The target is a bacterial 3-oxoacyl-[acyl-carrier-protein] reductase, an enzyme of fatty acid synthesis. Its site combines a nonpolar patch (Pro97 in a loop, and helical Phe108, Ala111, Ile112 and Leu115) with charged side chains: Lys19, Arg41, Glu42, Lys67, Lys103, Arg107 and Lys114. All structures and binding effects described here are predicted by computation and have not been measured.

Target sequence: MHASKNYKDKVVLITGGTKGIGLGIAQGFLSAGAKVVVCGREQVEQLPQVILDGKTRQAHFIQADVKDIDSTAAMFSTIVKEYGTLDVLINNAGGSPFALADKASPRFHEAILKLNLIAPLNVAQQANEIMQANNSGCIIFIGSISAMRASPGTAAYGAAKAGILSLVKSLAVEWAPKVRVVAVSPGLVHTENSHLHYGDEAGIAAVSATIPAGRMAQPDDIANACLFLASAEASYASGCNLLLNGGGEMPAFLSASETN

Starting sequence of the 92-residue minibinder: MTPEEAKKLKKEVYEEYLEFLGELGLKIDEESIDFVKSHIQDDFGKTNAKDVVEEVAEFLKDIIRGNNPNIDEEIIEKMKEVLREAGEKLAN

The binder meets the site with its second and third helices and the loop between them. Each round tests mutations on the reference, the best design so far.

Round 1 introduces Phe35Ser and Arg65Asp, and the pair is predicted to be deleterious. Binder Phe35, in the second helix, lies across the nonpolar patch, while Arg65, in the third, hydrogen-bonds to the backbone of target Lys103. The variant cannot be placed reliably. Serine is probably too small and polar for the patch, but aspartate also lacks arginine's reach and donor groups, so either could be responsible.

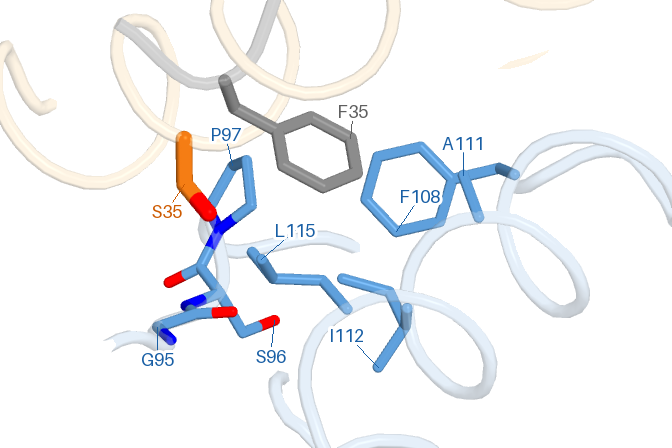
Phe35Ser, overlaid on the earlier pose near target Pro97, Phe108, Ala111, Ile112 and Leu115, with the old side chain gray, the new one orange and target residues blue. Here and below, any dashes link polar atoms that lie close in one sampled model; the text goes by what most predictions agree on, which may be fewer bonds.

In round 2, Phe35Tyr with Gly66Ala ranks lower, and the starting design remains the reference. Again no dependable pose emerges. Tyrosine may push a hydroxyl into nonpolar surroundings, or alanine may crowd target Phe98, which binder Gly66 only grazes.

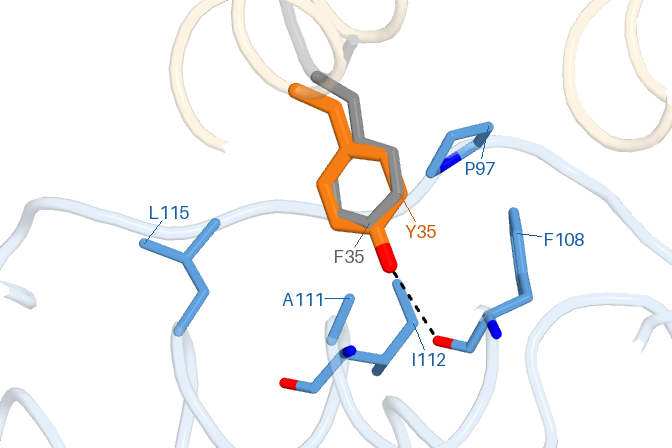
Phe35Tyr beside target Pro97, Phe108, Ala111, Ile112 and Leu115.

Round 3 combines Glu30Gln and His39Tyr in the second helix, and computed binding goes up. His39 rests on target Arg107; the larger tyrosine also reaches Ala111, plausibly extending the nonpolar contact. Position 30 stays marginal, brushing target Leu196. Binder Glu31 moves its hydrogen bond from target His197 to the Ser96 backbone, while Asp34 loses its salt bridge to target Arg41. Both mutations enter the reference.

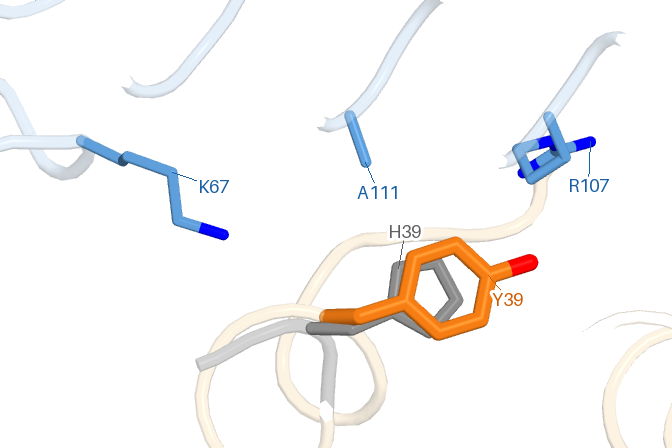
His39Tyr with target Lys67, Arg107 and Ala111.

With Glu55Asp, Val56Met and Asn70Asp, round 4 is far superior by the score, and all three are kept. In the third helix, the shorter Asp55 retains the salt bridge to target Arg107 without lying against it, and binder Phe44 now settles onto target Arg107 and Glu110. The shorter acid may leave room for that ring. Positions 56 and 70 have no persistent target contact before or after, although indirect effects remain possible.

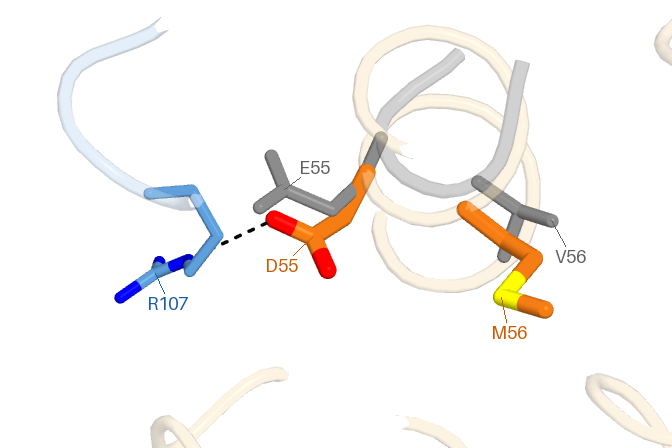
Glu55Asp and Val56Met with target Arg107.

Round 5 adds Lys61Arg and Asn68Tyr, which together are predicted to be beneficial and are carried forward. Arg61 just reaches target Ser105, whereas the lysine had no lasting contact. Position 68, in the loop after the third helix, stays off the target, and binder Arg65 no longer rests on target Lys103. These contacts do not explain the gain.

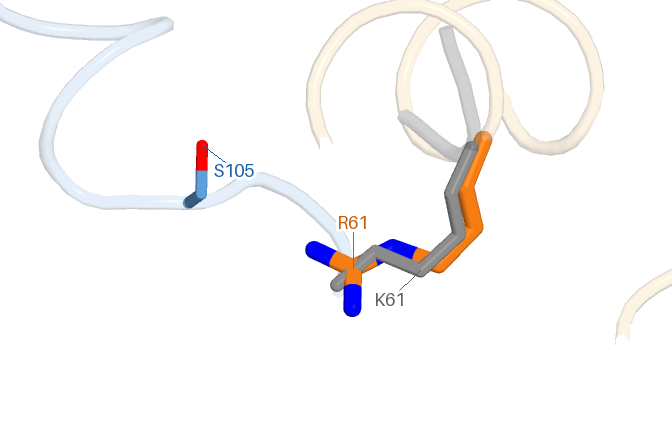
Lys61Arg near target Ser105.

Computed binding falls sharply in round 6, with Asp34Asn and Arg65Ser, and the reference stands. Binder Asp34 forms a salt bridge with target Lys19 and a backbone-mediated hydrogen bond with Arg41. The variant's pose is uncertain. Neutralizing an acid between basic residues is a plausible cost, though the loss of Arg65, now only skimming target Lys103, may also matter.

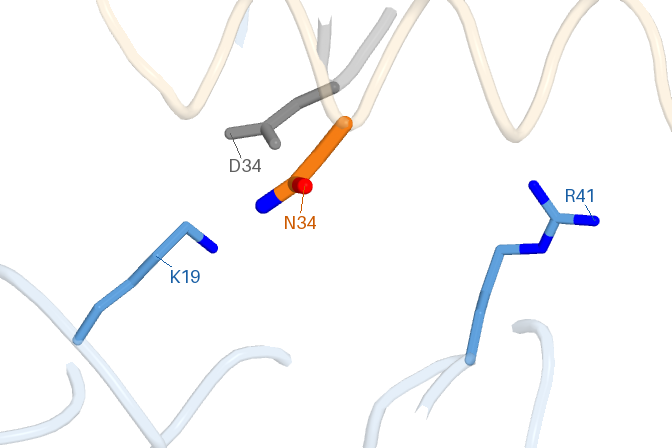
Asp34Asn with target Lys19 and Arg41.

Round 7 pairs Tyr39Phe with Arg65Glu and ranks far lower, so neither is kept. Phe39 still covers target Arg107 and Ala111, adding Phe108 and a backbone-mediated hydrogen bond to Arg107, while Glu65 has no stable contact. However, the binder shifts, breaking the Asp34 hydrogen bond to target Arg41 and the Asp42 salt bridge to target Lys114. Local gains apparently fail to offset these losses.

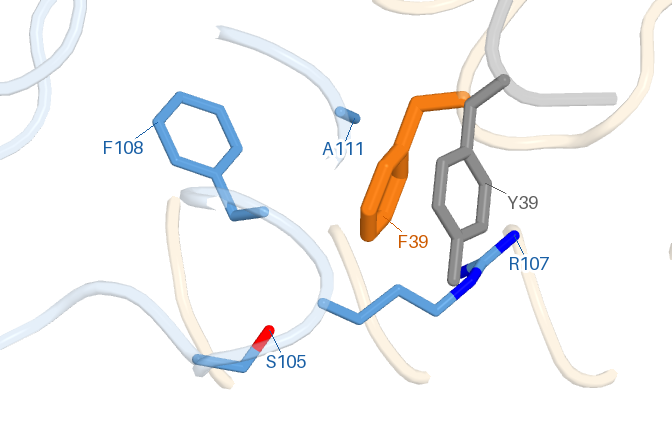
Tyr39Phe with target Ser105, Arg107, Phe108 and Ala111.

Lys37Glu and Asp55Glu, in round 8, are inferior by the score and are dropped. Binder Lys37, in the second helix, pairs with target Glu42; glutamate forfeits that salt bridge and merely brushes Arg41. Glu55 keeps the salt bridge to target Arg107 and again lies along it. The lost charge pair is a likely cost, but the longer acid at 55 may contribute.

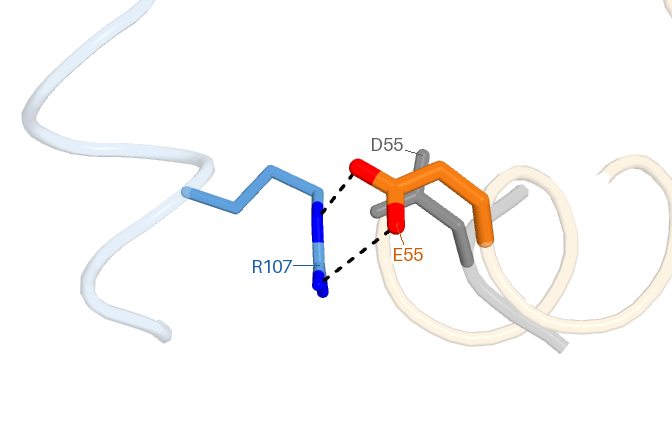
Asp55Glu beside target Arg107.

Round 9 tests Glu31Arg with Phe35Leu, predicted to be strongly deleterious, leaving the reference unchanged. Arg31 touches target Ser96, Pro97 and His197 but lacks the glutamate's hydrogen bond to the Ser96 backbone. Leu35 covers most of the nonpolar patch yet misses Leu115, suggesting that hydrophobicity without the ring's reach is insufficient. Binder Tyr39 and Phe44 also leave target Arg107, which Glu58 and Phe59 now contact.

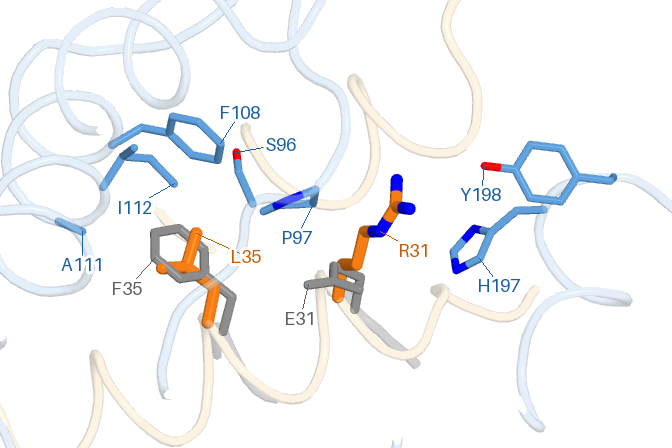
Phe35Leu and Glu31Arg with target Ser96, Pro97, Phe108, Ala111, Ile112 and His197.

In round 10, Lys37Gln and Pro69Arg send computed binding steeply down and are discarded. Neutral Gln37 loses the salt bridge to target Glu42 and scarcely meets Arg41. Arg69 reaches target Phe98, which the proline did not, but may loosen the binder's loop. Since the variant with a full charge reversal at 37 loses less, Pro69Arg may share the cost.

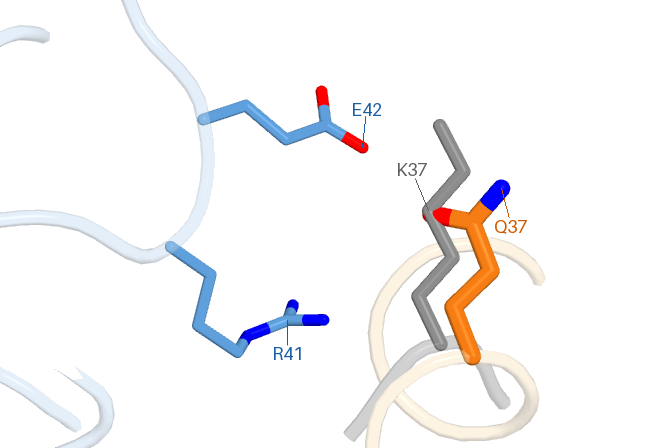
Lys37Gln near target Arg41 and Glu42.

The round 11 variant, Ser32Ile with Asp42Gln, ranks far below the reference and is set aside. Binder Asp42, in the loop between the helices, forms salt bridges with target Lys67 and Lys114, which a neutral amide cannot reproduce. Isoleucine adds bulk where Ser32 lightly touches target Pro97. With no trustworthy pose, both explanations remain inferences.

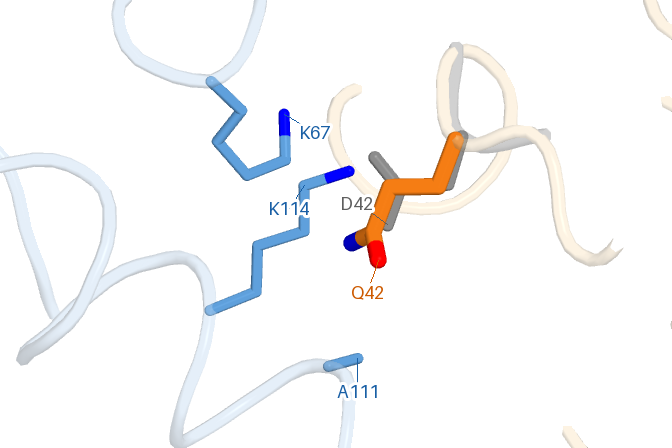
Asp42Gln with target Lys67, Ala111 and Lys114.

Round 12 combines Asp55Glu and Arg65Glu, and is far inferior by the score; neither is retained. Glu55 keeps its salt bridge and lies against target Arg107, while Glu65 loses the faint contact with target Lys103. The binder shifts, and its Phe44 leaves Arg107. Arg65Glu accompanies a shift and a large decline in round 7 too, suggesting that Arg65 matters more than its contacts indicate.

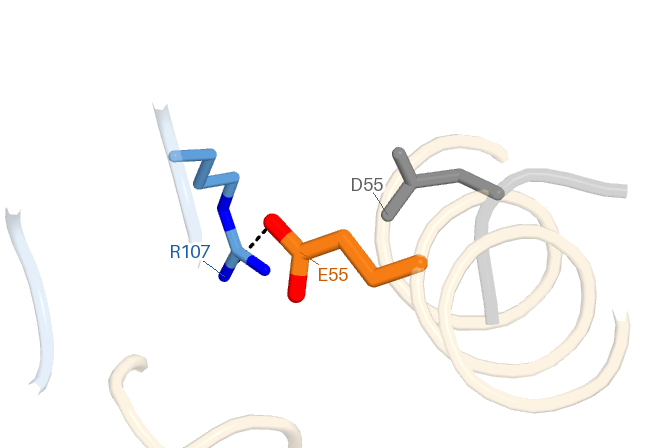
Asp55Glu at target Arg107, with the old binder overlaid on the new pose.

Round 13 introduces Lys46Tyr and Asp62Val, ranks higher and becomes the reference. Tyrosine removes a positive charge from the binder's loop close to target Arg107, and binder Asp51 gains a salt bridge to that arginine, with Asp55 now resting against it. In the third helix, Val62 gives up the aspartate's hydrogen bonds to target Ser105 but keeps contact with Ala104 and Phe108, which should suit a nonpolar side chain. Binder Ile63 also reaches target Pro97. Relieved repulsion and better packing may both contribute.

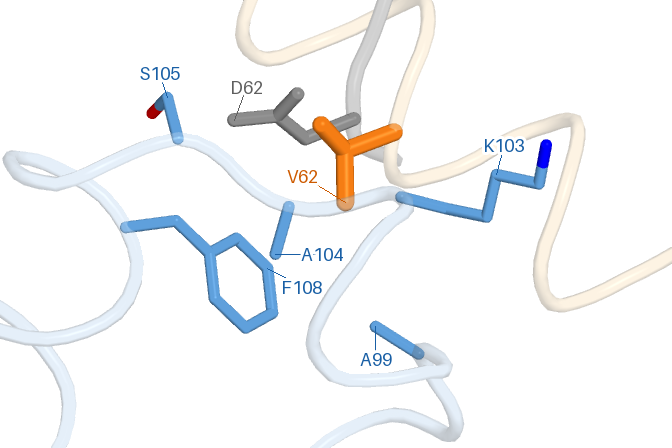
Asp62Val with target Lys103, Ala104, Ser105 and Phe108.

Lys37Val with Gly66Glu, in round 14, is predicted to be highly deleterious and is not adopted. Val37 contacts target Arg41 in place of the salt bridge to Glu42, and Glu66 hydrogen-bonds to the backbone of target Phe98. Meanwhile, binder Phe35 leaves target Phe108, Ala111 and Ile112 for Gly95 and Ser96. The new hydrogen bond seems poor compensation for the displaced ring and lost charge pair.

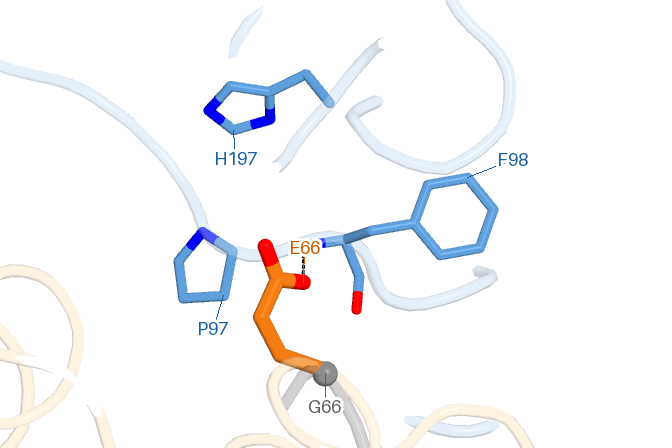
Gly66Glu near target Pro97, Phe98 and His197, with the old binder overlaid on the new pose.

In round 15, Phe35Tyr and Ser38Leu lower computed binding greatly, and both are rejected. Binder Ser38 hydrogen-bonds to target Lys67 through side-chain and backbone groups; leucine is bulkier and lacks the hydroxyl. Tyrosine again brings a polar group to the nonpolar patch. As in round 2, the pose is unresolved, which casts suspicion on Tyr35 without isolating it.

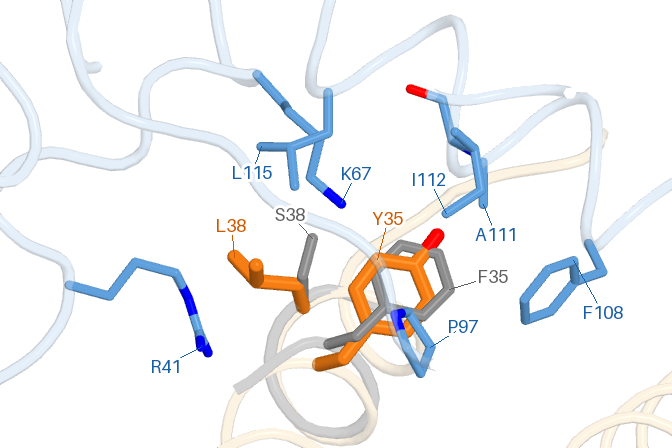
Phe35Tyr and Ser38Leu with target Arg41, Lys67, Pro97, Phe108, Ala111, Ile112 and Leu115.

The best design is that of round 13, which ranks far above the start and has a confidently predicted interface. It carries Glu30Gln, His39Tyr, Lys46Tyr, Glu55Asp, Val56Met, Lys61Arg, Asp62Val, Asn68Tyr and Asn70Asp.

Final sequence: MTPEEAKKLKKEVYEEYLEFLGELGLKIDQESIDFVKSYIQDDFGYTNAKDVVEDMAEFLRVIIRGNYPDIDEEIIEKMKEVLREAGEKLAN

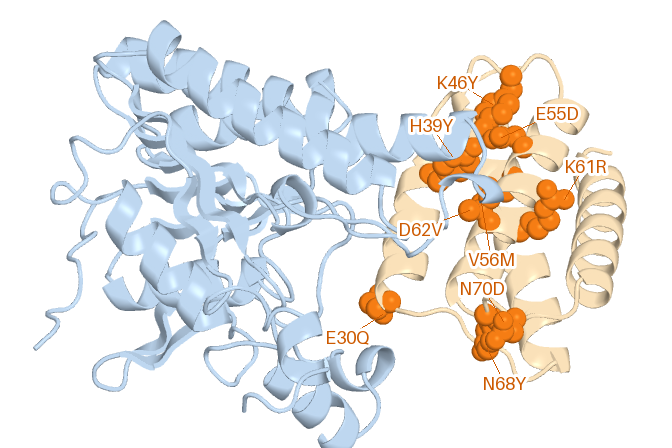
The final complex, with the target pale blue, the binder pale orange and side chains that differ from the start as orange spheres.

The predictions favor a binder that covers the target's nonpolar patch and complements the surrounding charges, although no mutation is tested alone. Phenylalanine at binder position 35 spans the patch, supported by nonpolar Phe59, Val62 and Ile63. Target Arg107 is best served by aromatic Tyr39 and Phe44 alongside acidic Asp51 and Asp55, with no positive charge at 46. The polar contacts call for acids at 34 (to target Lys19) and 42 (to Lys67 and Lys114), lysine at 37 (to Glu42) and a small hydrogen-bonding residue at 38 (to Lys67).

The predictions disfavor variants that shrink or hydroxylate Phe35, remove those charge pairs, lengthen Asp55, enlarge Gly66 or replace Arg65, the last for reasons the contacts leave unclear. New contacts are not expected to help when they come at the expense of the nonpolar core or the established salt bridges.